# Nanobody mutations against 3-dehydroquinate dehydratase

The target is 3-dehydroquinate dehydratase from the Terrabacteria group.

Target sequence: MKIAIIHGPNLNMLGKRSKEHYGILTLDEICDMIIEKFPSVDFIFFQSNHEGQIIDFIQDVYVDGLVINAGAYTHTSIAIRDALEILTIPKIEVHLSNIYLREPFRHTNYIKDVVLKTFYGEKELSYLKGIQFLVEKIQEIK

Starting nanobody, numbered sequentially like the target: QVQLQESGGGLVQAGGSLRLSCAASGNSYYIYRLGWYRQAPGKEREFVAAITRLGRTEYADSVKGRFTISRDNAKNTVYLQMNSLKPEDTAVYYCASGGTLYWGQGTQVTVSS

All structures and binding changes here are computed, and none has been confirmed by measurement.

## Trial 1

Binder Ser28 in CDR1 touches target Phe46 and hydrogen-bonds to Gln53, while binder Leu54 in CDR2 lies against target Asp28, Glu29 and Asp32. Does Ser28Tyr/Leu54Tyr push affinity up or down?

Result: Far down, by prediction. No reliable binding mode emerges. Either ring may be too bulky for its site.

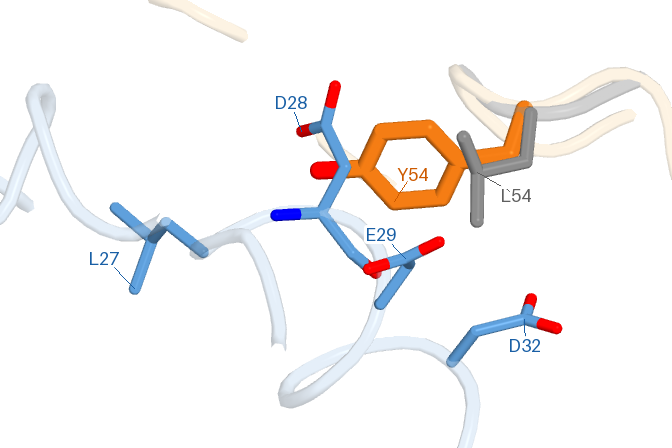
Leu54Tyr overlaid on the earlier pose near target Leu27, Asp28, Glu29 and Asp32, with the old side chain gray, the new one orange and target residues blue. Here and below, any dashes link polar atoms that lie close in one sampled model; the discussion ignores those that don't recur across predictions.

## Trial 2

Binder Glu58 in CDR2 makes no lasting target contact. What binding outcome is expected from Glu58Asn?

Result: Likely improved, and this becomes the working design. Asn58 makes no lasting contact either, but CDR1 shifts. Binder Asn27 gains target Phe46 and a hydrogen bond to the Gln47 backbone, binder Tyr29 reaches target Leu27, and binder Tyr30 gives up contacts with target Leu27, Asp28 and Phe45. Removing a negative charge may ease the approach to an acidic surface.

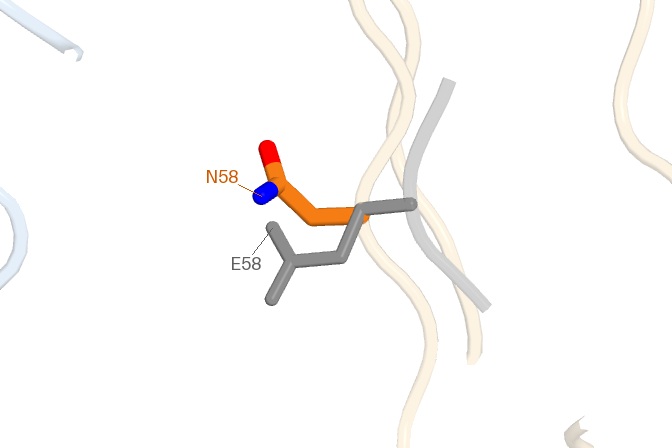
Glu58Asn, with no target residue close enough to draw.

## Trial 3

Binder Tyr32 in CDR1 rests against target Asp28, Cys31 and Phe45 and hydrogen-bonds to Asp28 and Asp32. After Tyr32Ser, does the nanobody bind more or less avidly?

Result: Much less avidly, the prediction suggests, and its placement is uncertain. Serine keeps a hydroxyl but probably lacks the reach and packing surface of the ring.

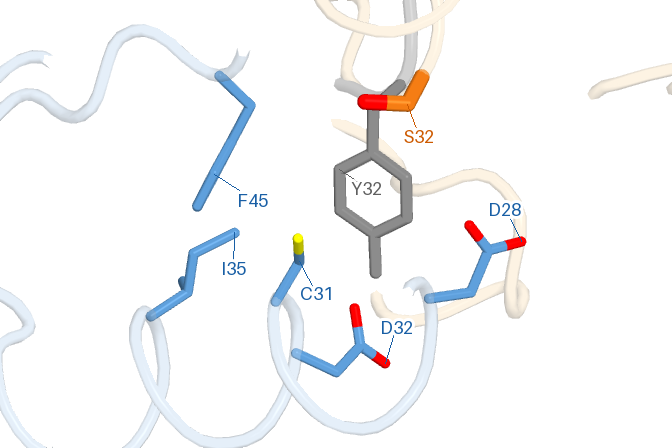
Tyr32Ser overlaid on the earlier pose near target Asp28, Cys31, Asp32, Ile35 and Phe45.

## Trial 4

Binder Arg53 in CDR2 forms a salt bridge with target Asp28. Does Arg53Met reduce affinity?

Result: Yes, predicted affinity falls sharply, with no dependable pose. Methionine is long but neutral, so the lost charge pairing is the likely cause.

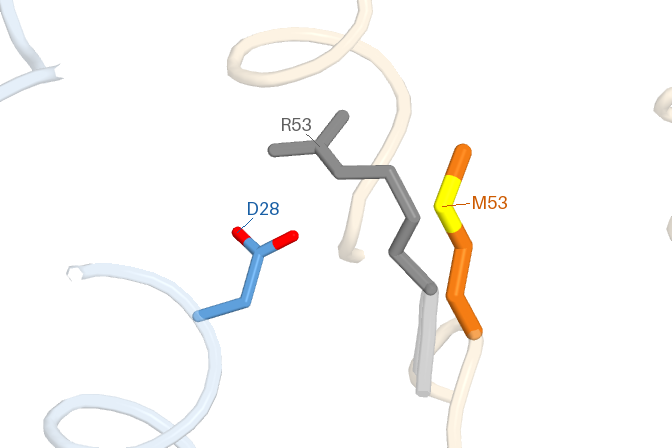
Arg53Met beside target Asp28.

## Trial 5

Binder Thr52 in CDR2 touches and hydrogen-bonds to target Asp32, and binder Gly98 in CDR3 grazes target Phe43 and Ile44. Which way does Thr52Lys/Gly98Ser move affinity?

Result: Steeply down, as modelled, without a clear binding mode. Lysine complements aspartate in charge but may not fit here, and the added serine side chain could also interfere.

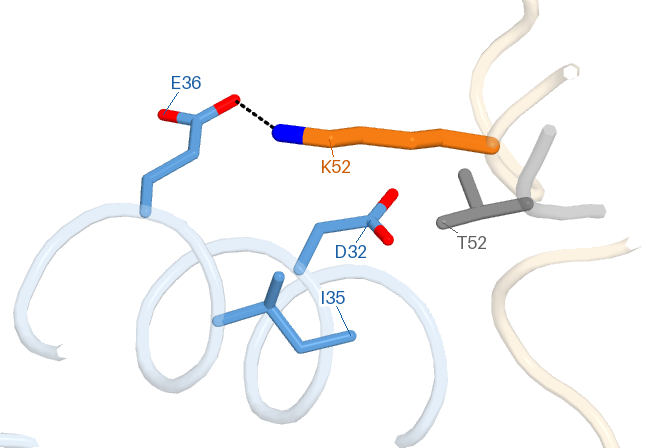
Thr52Lys near target Asp32, Ile35 and Glu36.

## Trial 6

Binder Tyr29 in CDR1 contacts target Leu27, Asp28, Cys31, Phe45, Phe46 and Gln47, with a hydrogen bond to Asp28. Binder Thr52 bonds to target Asp32. How should Tyr29Phe/Thr52Gln compare with the working design?

Result: Binding is likely much impaired, and the pose is unresolved. Both mutations remove a hydroxyl near a target aspartate, so either could be responsible.

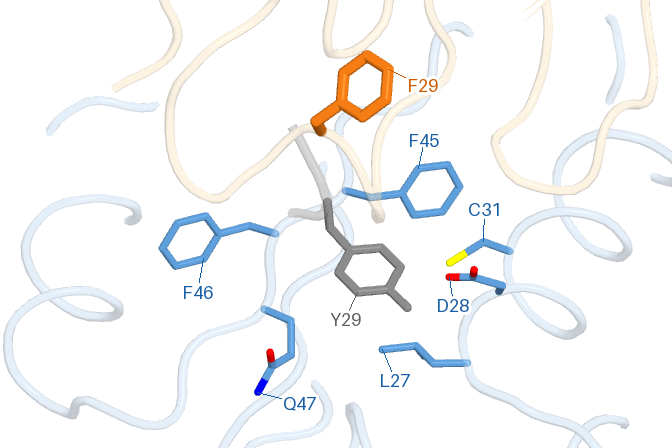
Tyr29Phe overlaid on the earlier pose among target Leu27, Asp28, Cys31, Phe45, Phe46 and Gln47.

## Trial 7

Binder Arg56 in CDR2 forms salt bridges with target Asp32 and Glu36. Is binding more or less avid after Arg56Asn?

Result: Apparently neither; predicted binding looks unchanged, and Arg56 stays. Asn56 hydrogen-bonds to target Glu36, suggesting that a neutral polar contact suffices here.

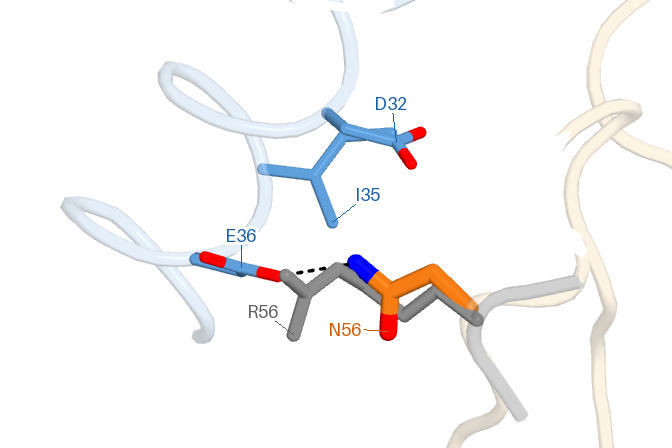
Arg56Asn near target Asp32, Ile35 and Glu36.

## Trial 8

Binder Thr52 sits against target Asp32 and hydrogen-bonds to it. Does Thr52Phe reduce affinity?

Result: Yes, computed affinity drops greatly, and the nanobody cannot be placed reliably. Changing this position alone is enough. As with lysine and glutamine, a larger side chain probably crowds a site suited to threonine's short hydroxyl.

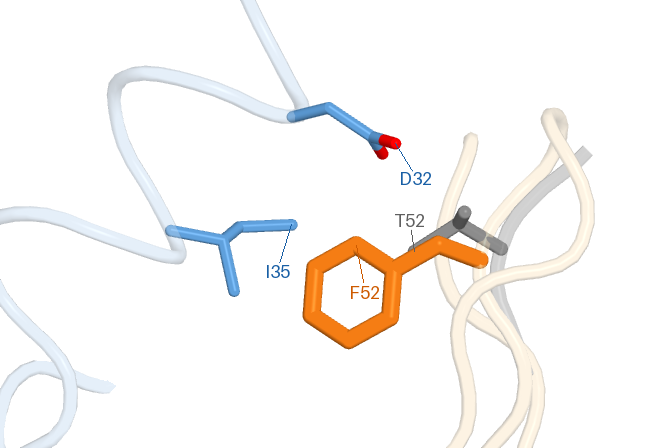
Thr52Phe overlaid on the earlier pose near target Asp32 and Ile35.

## Trial 9

Binder Leu101 in CDR3 only brushes target Ile44. Would you expect Leu101Met to raise or lower affinity?

Result: Neither, by prediction, so Leu101 stays. Met101 settles against target Ile44, but this extra nonpolar contact seems to add little.

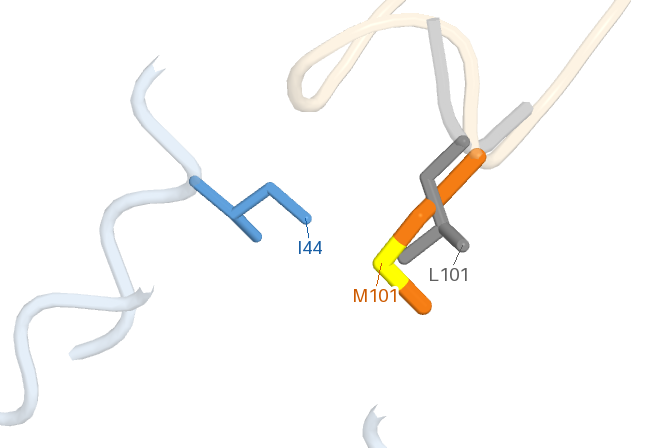
Leu101Met beside target Ile44.

## Trial 10

Binder Thr52 hydrogen-bonds to target Asp32, and binder Arg56 pairs with target Asp32 and Glu36. What outcome is expected from Thr52Trp/Arg56Lys?

Result: Binding is likely far weaker, with no trustworthy pose. The bulky tryptophan is the stronger suspect, since position 56 tolerates asparagine, though lysine is not tested alone.

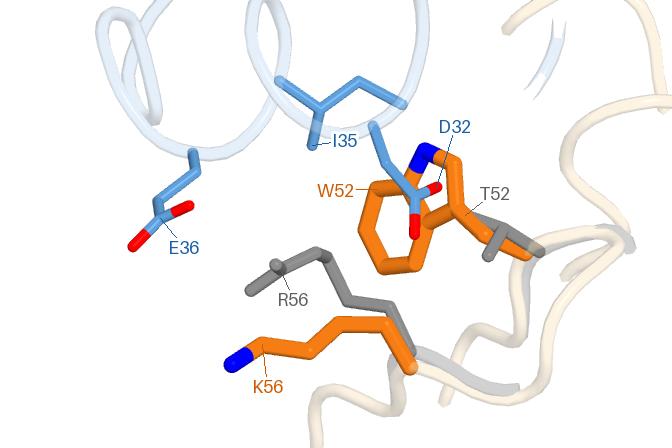
Thr52Trp/Arg56Lys overlaid on the earlier pose near target Asp32, Ile35 and Glu36.

## Trial 11

Binder Tyr30 in CDR1 lies against target Ile44, Phe46 and Phe57, and its backbone hydrogen-bonds to that of target Phe45. Does Tyr30Phe make binding more or less avid?

Result: Modelled binding is about the same, and Tyr30 stays. Phe30 keeps the nonpolar contacts, though the backbone bond is no longer seen. The hydroxyl appears dispensable on this hydrophobic patch.

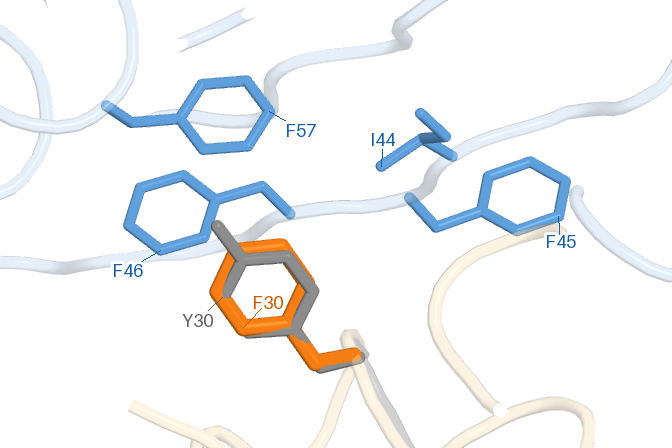
Tyr30Phe near target Ile44, Phe45, Phe46 and Phe57.

## Trial 12

Binder Tyr30 covers target Ile44, Phe46 and Phe57 and bonds to the Phe45 backbone, while binder Leu101 skims target Ile44. Does Tyr30Leu/Leu101Glu reduce affinity?

Result: No, predicted affinity rises greatly, and both mutations join the working design. Leu30 keeps the backbone bond and contact with target Phe46 and Phe57. Glu101 forms a salt bridge with target Lys2 and lies against Ile44. Binder Tyr32 loses its bond to the target Asp32 backbone. The new charge pair and a better fit of leucine are both plausible causes, and neither is isolated.

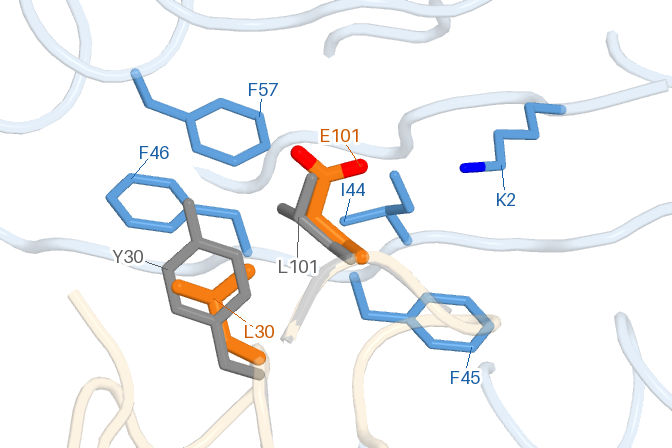
Tyr30Leu/Leu101Glu near target Lys2, Ile44, Phe45, Phe46 and Phe57.

## Trial 13

Binder Leu54 rests on target Asp28, Glu29 and Asp32, and binder Gly99 in CDR3 lightly touches target Lys2, Asp42 and Phe43. Does Leu54Ser/Gly99Ser send affinity up or down?

Result: Far down, according to the prediction. Ser54 trades packing for a hydrogen bond to target Asp32, and Ser99 meets target Ile44. Binder Arg53 gains packing with target Asp28, but binder Tyr29, Thr52 and Glu101 lose theirs with target Asp28, Asp32 and Ile44, respectively. Either mutation may loosen the fit.

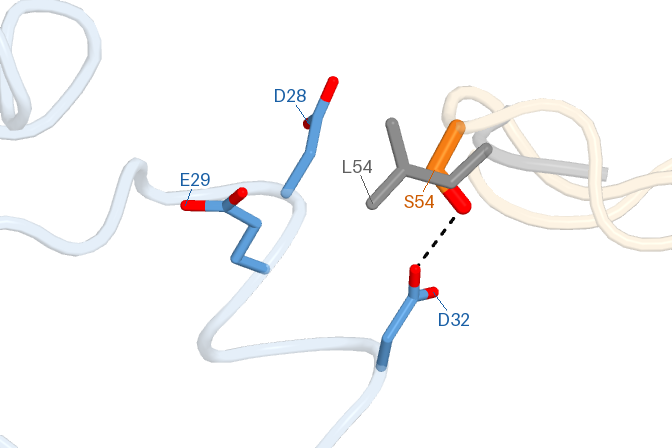
Leu54Ser near target Asp28, Glu29 and Asp32.

## Trial 14

Binder Tyr32 contacts target Asp28, Cys31, Asp32, Ile35 and Phe45, hydrogen-bonding to both aspartates. What is the expected effect of Tyr32Asn?

Result: Binding is likely severely impaired. Asn32 only hydrogen-bonds to target Asp28, and binder Tyr29 loses its hold on target Asp28 and Cys31. As with serine, a small polar group apparently cannot replace the ring.

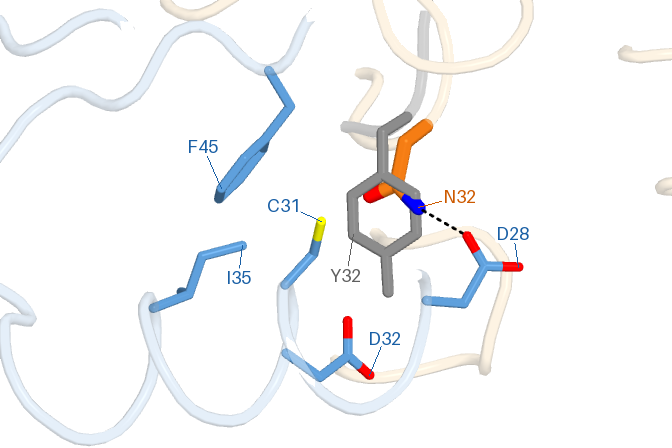
Tyr32Asn near target Asp28, Cys31, Asp32, Ile35 and Phe45.

## Trial 15

Binder Leu30 touches target Phe46 and Phe57 and bonds to the Phe45 backbone, while binder Thr52 bonds to target Asp32. After Leu30Ile/Thr52Lys, is binding more or less avid?

Result: Far less avid, as computed, with no settled pose. Lys52 also appears in trial 5 and is the likelier cause, leaving the effect of isoleucine unknown.

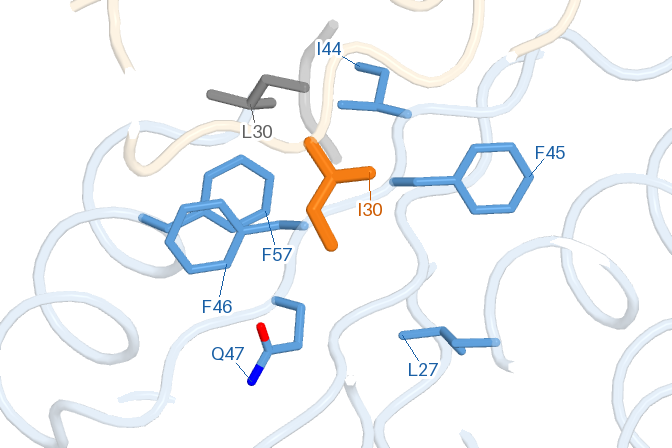
Leu30Ile overlaid on the earlier pose near target Leu27, Ile44, Phe45, Phe46, Gln47 and Phe57.

## Trial 16

Binder Leu54 lies along target Asp28, Glu29 and Asp32, and binder Thr100 in CDR3 grazes target Lys2 and Asp42. Does Leu54Arg/Thr100Ile reduce affinity?

Result: Yes, predicted affinity decreases. Arg54 keeps the packing and adds salt bridges to target Glu29 and Asp32, while Ile100 makes no lasting contact and binder Tyr32 loses target Ile35. These mixed changes do not clearly explain the decline.

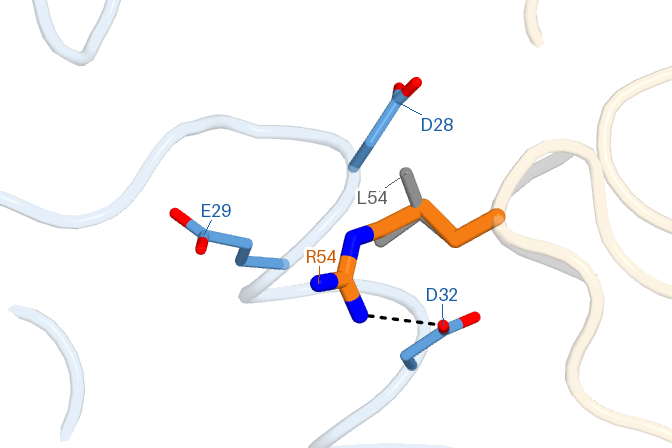
Leu54Arg near target Asp28, Glu29 and Asp32.

## Trial 17

Binder Arg53 pairs with target Asp28. Does Arg53Leu push affinity up or down?

Result: Sharply down, by prediction, and the pose is uncertain. Like methionine, leucine cannot form the salt bridge, which probably helps anchor CDR2.

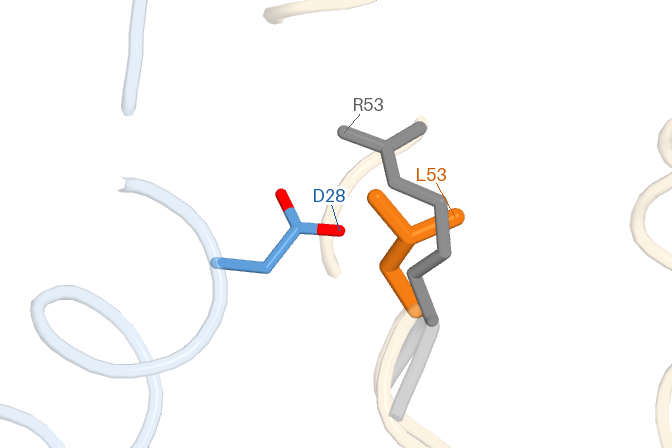
Arg53Leu overlaid on the earlier pose beside target Asp28.

## What the target wants from a binder

The best design carries Tyr30Leu/Glu58Asn/Leu101Glu. It has a confidently modelled interface and is predicted to bind far better than the start.

Final sequence: QVQLQESGGGLVQAGGSLRLSCAASGNSYLIYRLGWYRQAPGKEREFVAAITRLGRTNYADSVKGRFTISRDNAKNTVYLQMNSLKPEDTAVYYCASGGTEYWGQGTQVTVSS

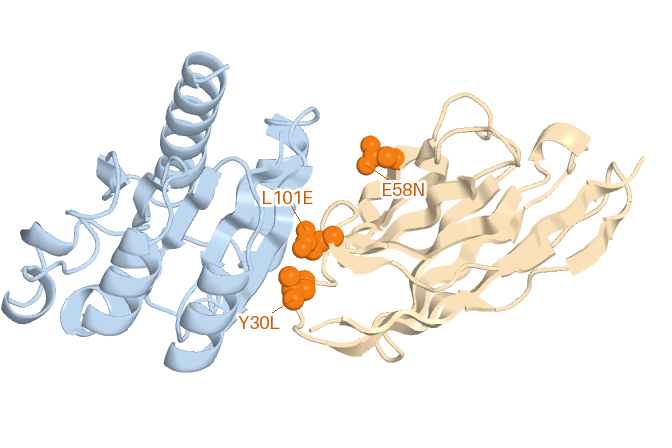
The final complex, with the target pale blue, the binder pale orange and side chains that differ from the start as orange spheres.

Against the target's acidic helix, the predictions favor binder Tyr32 for packing and hydrogen bonding, a compact Thr52 at target Asp32, and a positive Arg53 at target Asp28. Binder Tyr29 and Leu54 also seem worth keeping, although they are only mutated in pairs. Binder position 56 accepts arginine or asparagine, and position 58 does better with neutral asparagine than glutamate.

On the neighboring strands, the predictions favor a hydrophobic side chain at binder position 30 against target Phe46 and the nearby helical Phe57, with leucine there and Glu101 facing target Lys2 as the best combination.

They argue against small polar residues at binder position 32, larger ones at 52 and nonpolar ones at 53. Extra salt bridges alone do not guarantee stronger predicted binding.